Tuning a minibinder against a pyridoxamine 5'-phosphate oxidase domain protein

The binder covers a largely nonpolar surface, where a helical stretch rich in aromatic side chains lies beside a patch of strands and loops, with several charged residues nearby. This surface belongs to a pyridoxamine 5'-phosphate oxidase N-terminal domain-containing protein from Actinomycetes. All structures and outcomes here are computed predictions, untested by experiment.

Target sequence: MTDIQSVQTVPSFDVLAGADCVLLTTFRRDGTAVATPLAHVVEDGVVYVSTMADSGKVKRLRRDATVTIANCTLRGKPTGPTYHGVATVLSGEEGERAIRRTEVKHWVNRPIHFYQRRLRRRVVVGLAIRPAPLS

Starting binder, 67 residues: DEEEEEEEPLMPELAEAIKKRLKKYKDPEIRKKKVKEFAKHVILFKYEDPEFSKKLFAIVVDFEASQ

Computed backbone of the complex, before any changes:
Amino acid sequence: MTDIQSVQTVPSFDVLAGADCVLLTTFRRDGTAVATPLAHVVEDGVVYVSTMADSGKVKRLRRDATVTIANCTLRGKPTGPTYHGVATVLSGEEGERAIRRTEVKHWVNRPIHFYQRRLRRRVVVGLAIRPAPLS
Amino acid sequence: DEEEEEEEPLMPELAEAIKKRLKKYKDPEIRKKKVKEFAKHVILFKYEDPEFSKKLFAIVVDFEASQ
């Protein structure tokens, strides 16, 4: 039974830089886990991703910022340890910087964000995902 | 029966912009690597917008066929 002992706490998410994506798990009000593979960038121990403001993960995060995170394959299979984290839905200048970080690392995000903003009239937000506090 | 959402007005222009960016990599081996990176990111994007991901992947296929 892989359980609470397989989920770790670390002081920095630099350890997550070594794969194509991360598997971000957010939780519904009833505690149900929802895992989503996402392209990411790691900078100064923080994981940044871009996503749509109207997505279920953002709705869940605005209620409960608690997450788990791991490196994963494109199909969402974890390739390393799972860590406890806290994900913040960013706004303002900080949010725009996070989105730009993802565009620098993943150039394809530029046409994607353009399409989503201009043609789909959706709001793109940045997430900052930090290690959970040590206890 | 028309499932067609109206073609987004800028999809042909978006496709051309992407292809232009990829063509800037003149070394065929570097270009091939960049196309793979693009394709991986497009596959991941299906978790955000599967319909748009399909359209982006079609751009990848069309670009590869034209090389």

The binder's first helix lies along target W107, P111, F114, Y115 and L119. Its second helix reaches from target W107 and V108 across to C21, P37, A39 and L74, and its third meets target I112 and Y115. Each mutant is made from the running best, initially the starting binder, and compared with it. Substitutions are carried forward only when they improve on that design.

F38G, in the second helix, is predicted to bind far more weakly. Binder F38 rests against target W107 and V108, while the mutant cannot be placed reliably on the target. Glycine removes the side chain and favors helices poorly, and either effect could account for the loss.

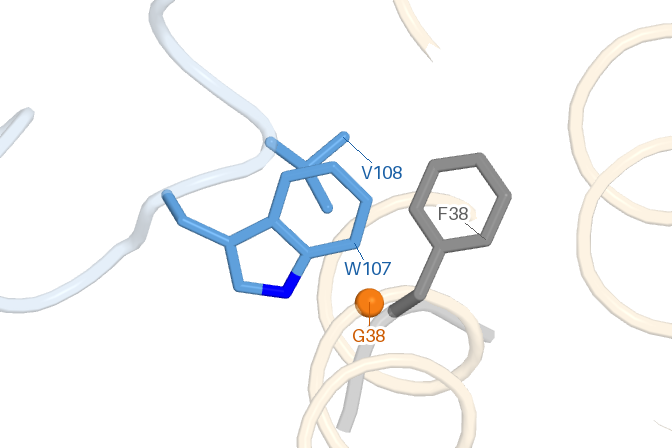
F38G beside target W107 and V108, with the old side chain in gray, the new one in orange and target residues in blue. In every panel, a dashed line is a polar contact in that particular model; some don't hold up in repeat predictions, and the text doesn't count them.

With E8K, in the first helix, predicted binding is essentially unchanged. The glutamate hydrogen bonds to target Y115 and touches L119, whereas lysine makes no lasting contact. Those interactions therefore seem dispensable.

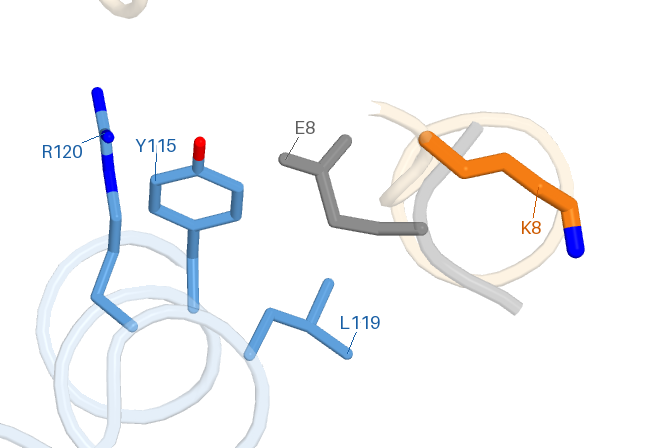
E8K with target Y115, L119 and R120.

E5D leaves predicted affinity about the same. Neither acid at this position in the N-terminal loop engages the target, and the loss of a contact between binder Y47 and target T36 has no evident cost.

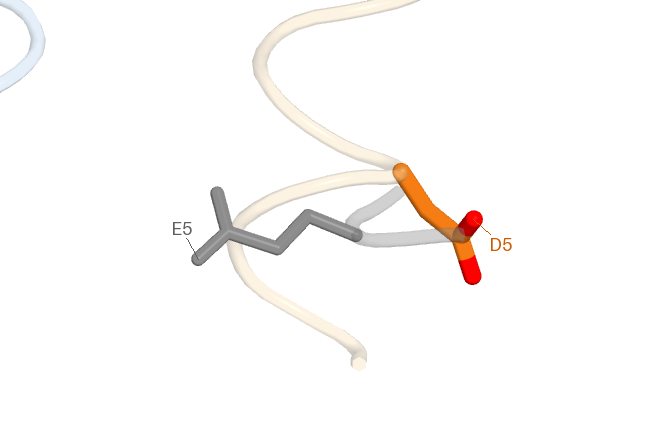
E5D, with the old binder laid onto the new pose and no target residue near enough to draw.

For L22M, E48L and D49N together, predicted affinity falls sharply. Before the change, binder L22 touches target W107, binder E48 bonds with target T51 and K57, and binder D49 bonds with target Q116, R120 and R122. The mutant has no dependable bound structure. Removing two acids that form salt bridges is a plausible cause, but no substitution is tested alone.

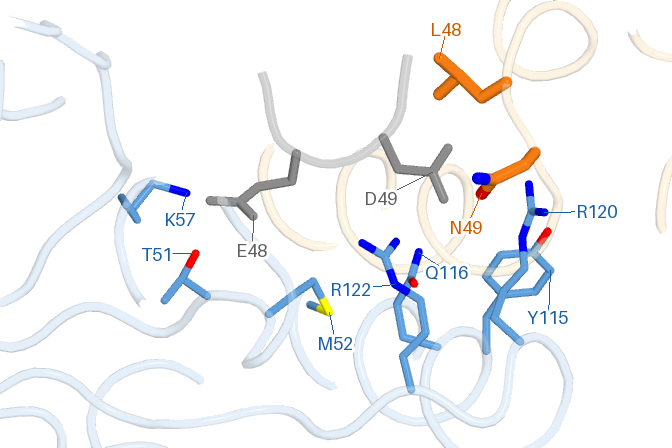
E48L and D49N, laid onto the earlier design's pose, with target T51, M52, K57, Y115, Q116, R120 and R122.

The mutant combining I18Y, L44I and L56Y is predicted to bind much more weakly. Binder I18 and L56 meet target P111 and I112 respectively, and binder L44 sits among target C21, P37, A39 and L74. The mutant's placement is uncertain. Two bulky tyrosines and a beta-branched isoleucine may fit these nonpolar contacts badly, though their effects cannot be separated.

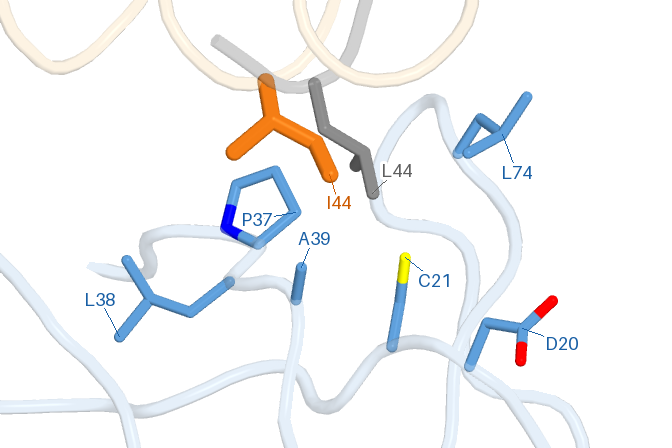
L44I with target D20, C21, P37, L38, A39 and L74.

Under F38Y, H41Y and L44M, predicted binding holds roughly level. Binder Y38 keeps the contacts with target W107 and V108. Binder Y41 retains the hydrogen bond to target N109 while trading H106 for A39 and I112, and binder M44 keeps the leucine's partners except target P37. These replacements appear tolerated as a group, although gains and losses could cancel.

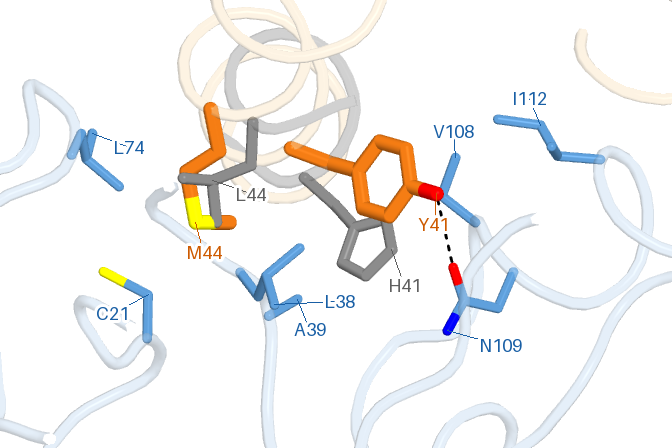
H41Y and L44M with target C21, L38, A39, L74, V108, N109 and I112.

A17I, in the first helix, is predicted to bind more tightly and becomes the running best. Alanine has no steady partner, and isoleucine only grazes target P111. Elsewhere, the backbone of binder K34 gains a hydrogen bond to target W107 and binder I43 reaches target L74, while binder F45 and Y47 lose some contacts. The benefit may come from a small resettling of the interface, since the direct contact explains little.

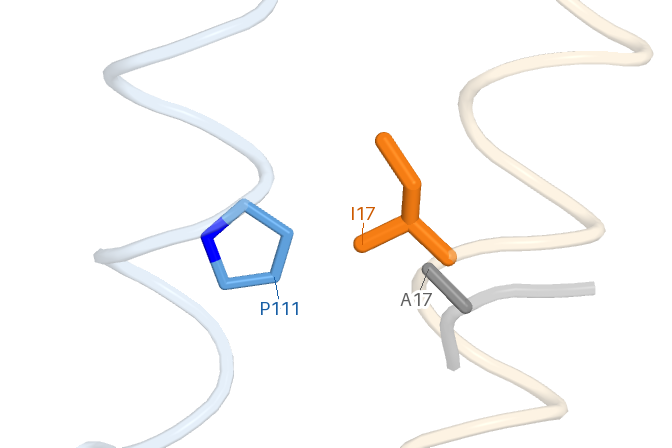
A17I with target P111.

L44H reduces predicted binding. Histidine still meets target C21 and A39 and adds L38, but gives up P37 and L74. The salt bridge from binder K40 to target D20 also disappears. This nonpolar patch probably suits a polar ring less well than leucine or methionine.

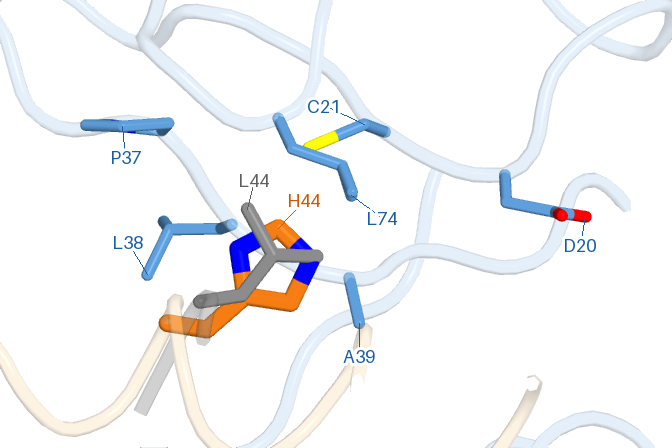
L44H with target D20, C21, P37, L38, A39 and L74.

With E37G, I43L and E48Q, all in the second helix, predicted affinity falls. Glycine loses the contact with target W107, and leucine only brushes target L74. Glutamine replaces the salt bridge to target K57 with a hydrogen bond and loses the bond to target T51. Any of these changes could contribute.

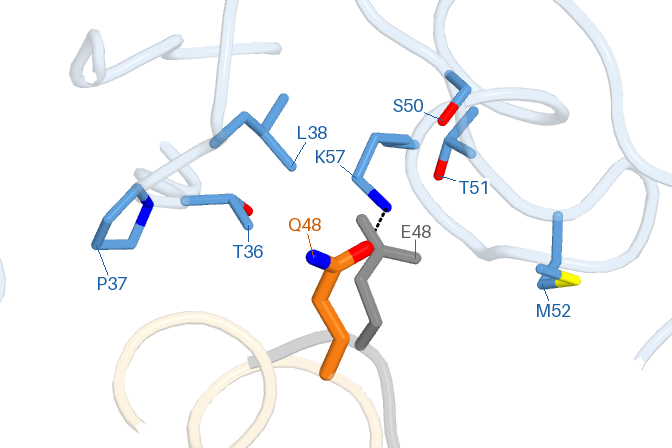
E48Q with target T36, P37, L38, S50, T51, M52 and K57.

H41M raises predicted affinity and joins A17I in the running best. Methionine touches target A39, H106 and V108, just as histidine does in the preceding running best, so a flexible nonpolar chain may simply fit the site better. Binder I17 also reaches target F114, the backbone of binder P9 bonds to target Y115, and target R120 switches its salt bridge from binder D49 to E8.

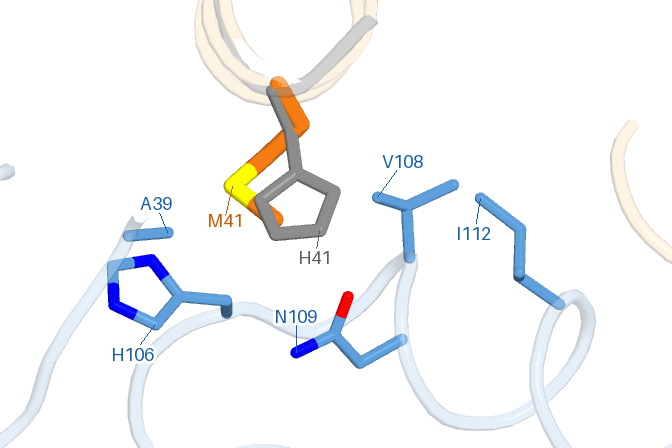
H41M with target A39, H106, V108, N109 and I112.

E37Q makes no appreciable difference to predicted binding. Both side chains lie against target W107, which suggests that this contact does not need the charge.

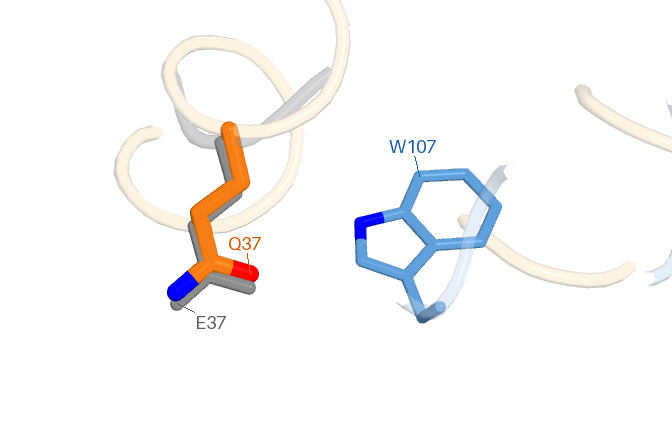
E37Q with target W107.

With E7M, E13I and V60Y, predicted binding is improved, and all three enter the running best. None of the old residues has a steady target contact. Binder M7 now lies against target R120 and bonds through its backbone to target Y115, while binder I13 meets target L119. Binder Y60 stays off the interface. Wider coverage of the target helix is a likely explanation, but the credit belongs to the set.

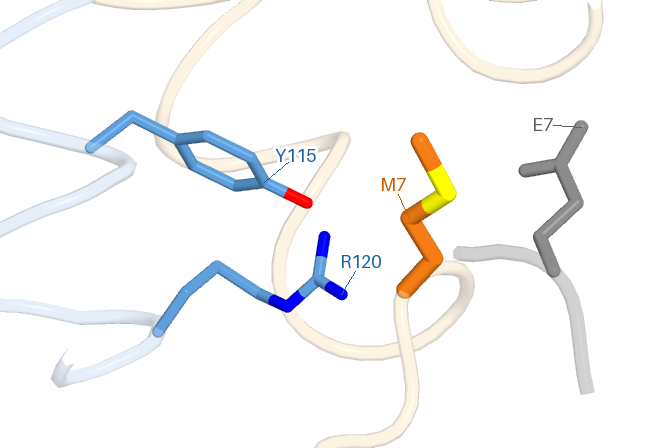
E7M with target Y115 and R120, the old binder laid onto the new pose.

F52T, in the third helix, is predicted to bind more weakly. Phenylalanine spans target I112 and Y115. Threonine keeps Y115 and adds a hydrogen bond to target R120, but no longer reaches I112, and hydrogen bonds elsewhere are both gained and lost. The new polar contacts apparently fail to replace the ring's nonpolar surface.

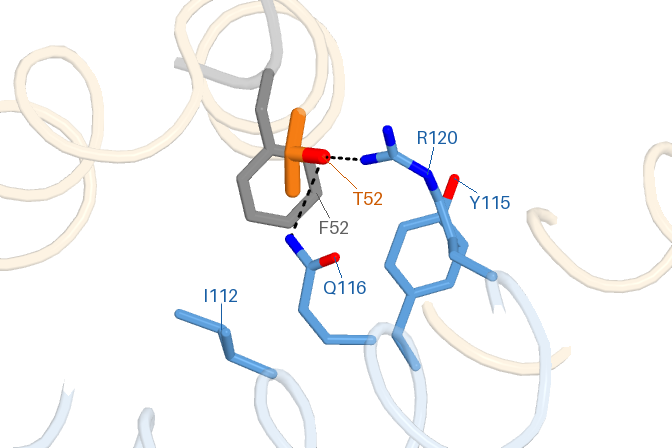
F52T with target I112, Y115, Q116 and R120.

After E3D, predicted affinity is about the same. Neither residue at this loop position makes lasting contact with the target, and the charge is conserved.

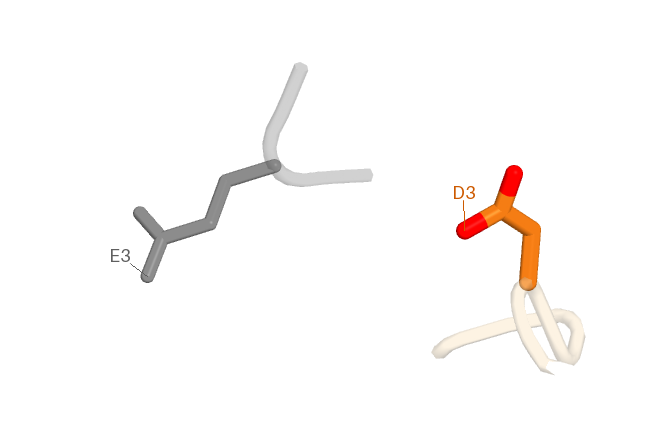
E3D, with the old binder laid onto the new pose and no target residue near enough to draw.

L10D, in the first helix, leaves predicted binding essentially unchanged. Aspartate keeps the leucine's contacts with target Y115 and L119 but not R120. Binder M7 loses its contacts, while binder D49 gains a salt bridge to target R122. The nearby arginines may make an acid acceptable here.

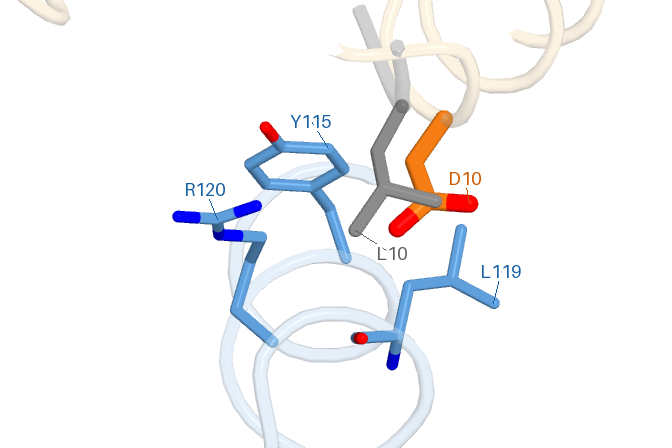
L10D with target Y115, L119 and R120.

K19H is predicted to bind about as tightly as the running best. Although the position is in the first helix, neither lysine nor histidine engages the target.

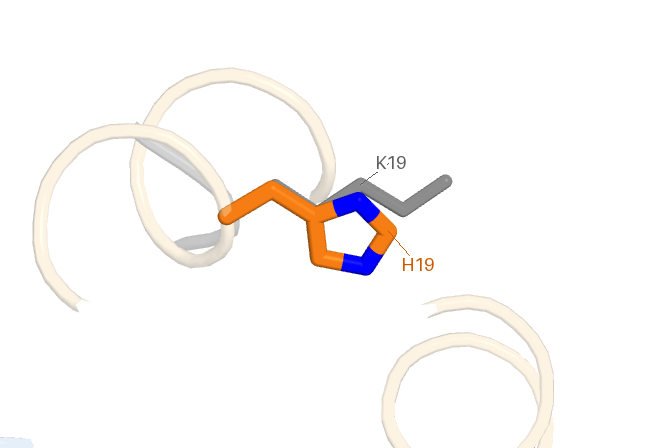
K19H, with no target residue near enough to draw.

With K34F, in the second helix, predicted binding is greatly reduced. Lysine lies along target W107 and hydrogen bonds to it through the backbone. Phenylalanine touches target W107 and V108, but that bond is gone, binder R21 and L22 lose hold of the tryptophan, and binder E37 comes close to the like-charged target D20. The ring seems to disturb the arrangement around W107 despite making nonpolar contacts of its own.

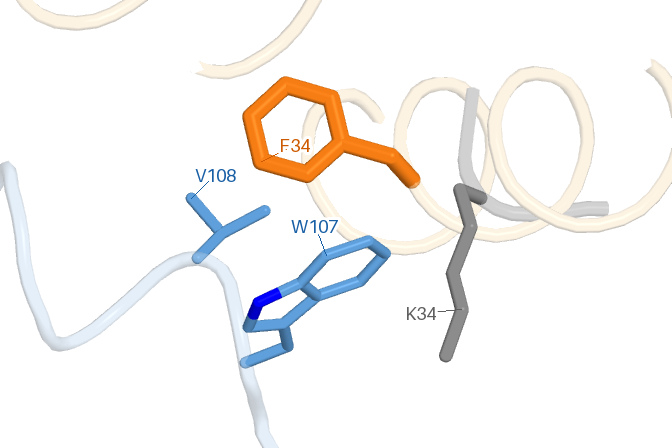
K34F with target W107 and V108.

E6Q, L10D and F38L together leave predicted affinity roughly level. Binder position 6 has no steady contact before or after, and binder D10 behaves as it does alone. Binder L38 preserves the contact with target V108, the phenylalanine's remaining partner in the running best, so an aromatic ring appears unnecessary there.

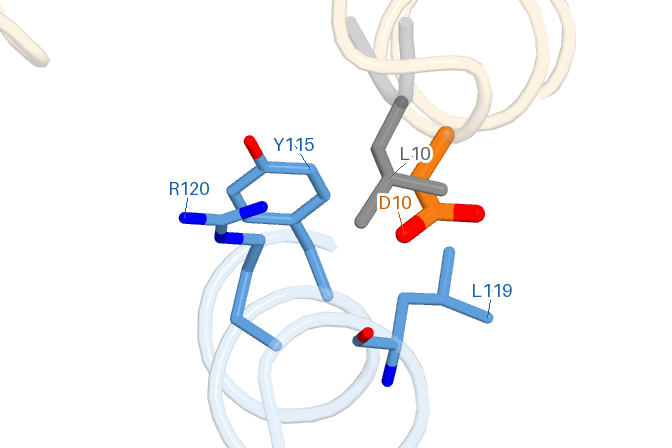
L10D in the combined mutant, with target Y115, L119 and R120.

The best design overall carries E7M, E13I, A17I, H41M and V60Y. It is predicted to bind far more tightly than the starting binder, and its interface is modelled with confidence.

Final binder: DEEEEEMEPLMPILAEIIKKRLKKYKDPEIRKKKVKEFAKMVILFKYEDPEFSKKLFAIYVDFEASQ

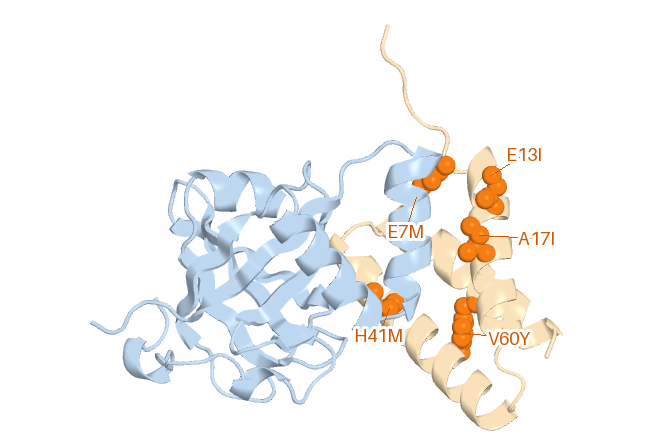
The whole final complex, with the target in pale blue, the binder in pale orange and side chains that differ from the start as orange spheres.

Against this target, the predictions favor broad nonpolar coverage supported by a few polar contacts. Along the target's helical stretch, they favor isoleucine at binder position 17, phenylalanine over threonine at 52, and a substantial side chain at 38, where tyrosine and leucine are tolerated in combinations but glycine is very costly. Binder M7, I13 and Y60 are favored as a set. Toward the target's strands, the predictions prefer methionine at binder position 41 and leucine at 44 over histidine at either.

Among the binder's polar residues, the predictions favor keeping K34 beside target W107 and, less certainly, E48 opposite target K57, since E48 is changed only alongside other residues. Binder positions 3, 5, 8, 10 and 19 tolerate the replacements tried, and 37 accepts glutamine. The changes to avoid are stripping the side chain from 38, placing polar residues at 44 or 52, and introducing phenylalanine at 34, along with the combinations that neutralize E48 or pair L44I with tyrosines at 18 and 56.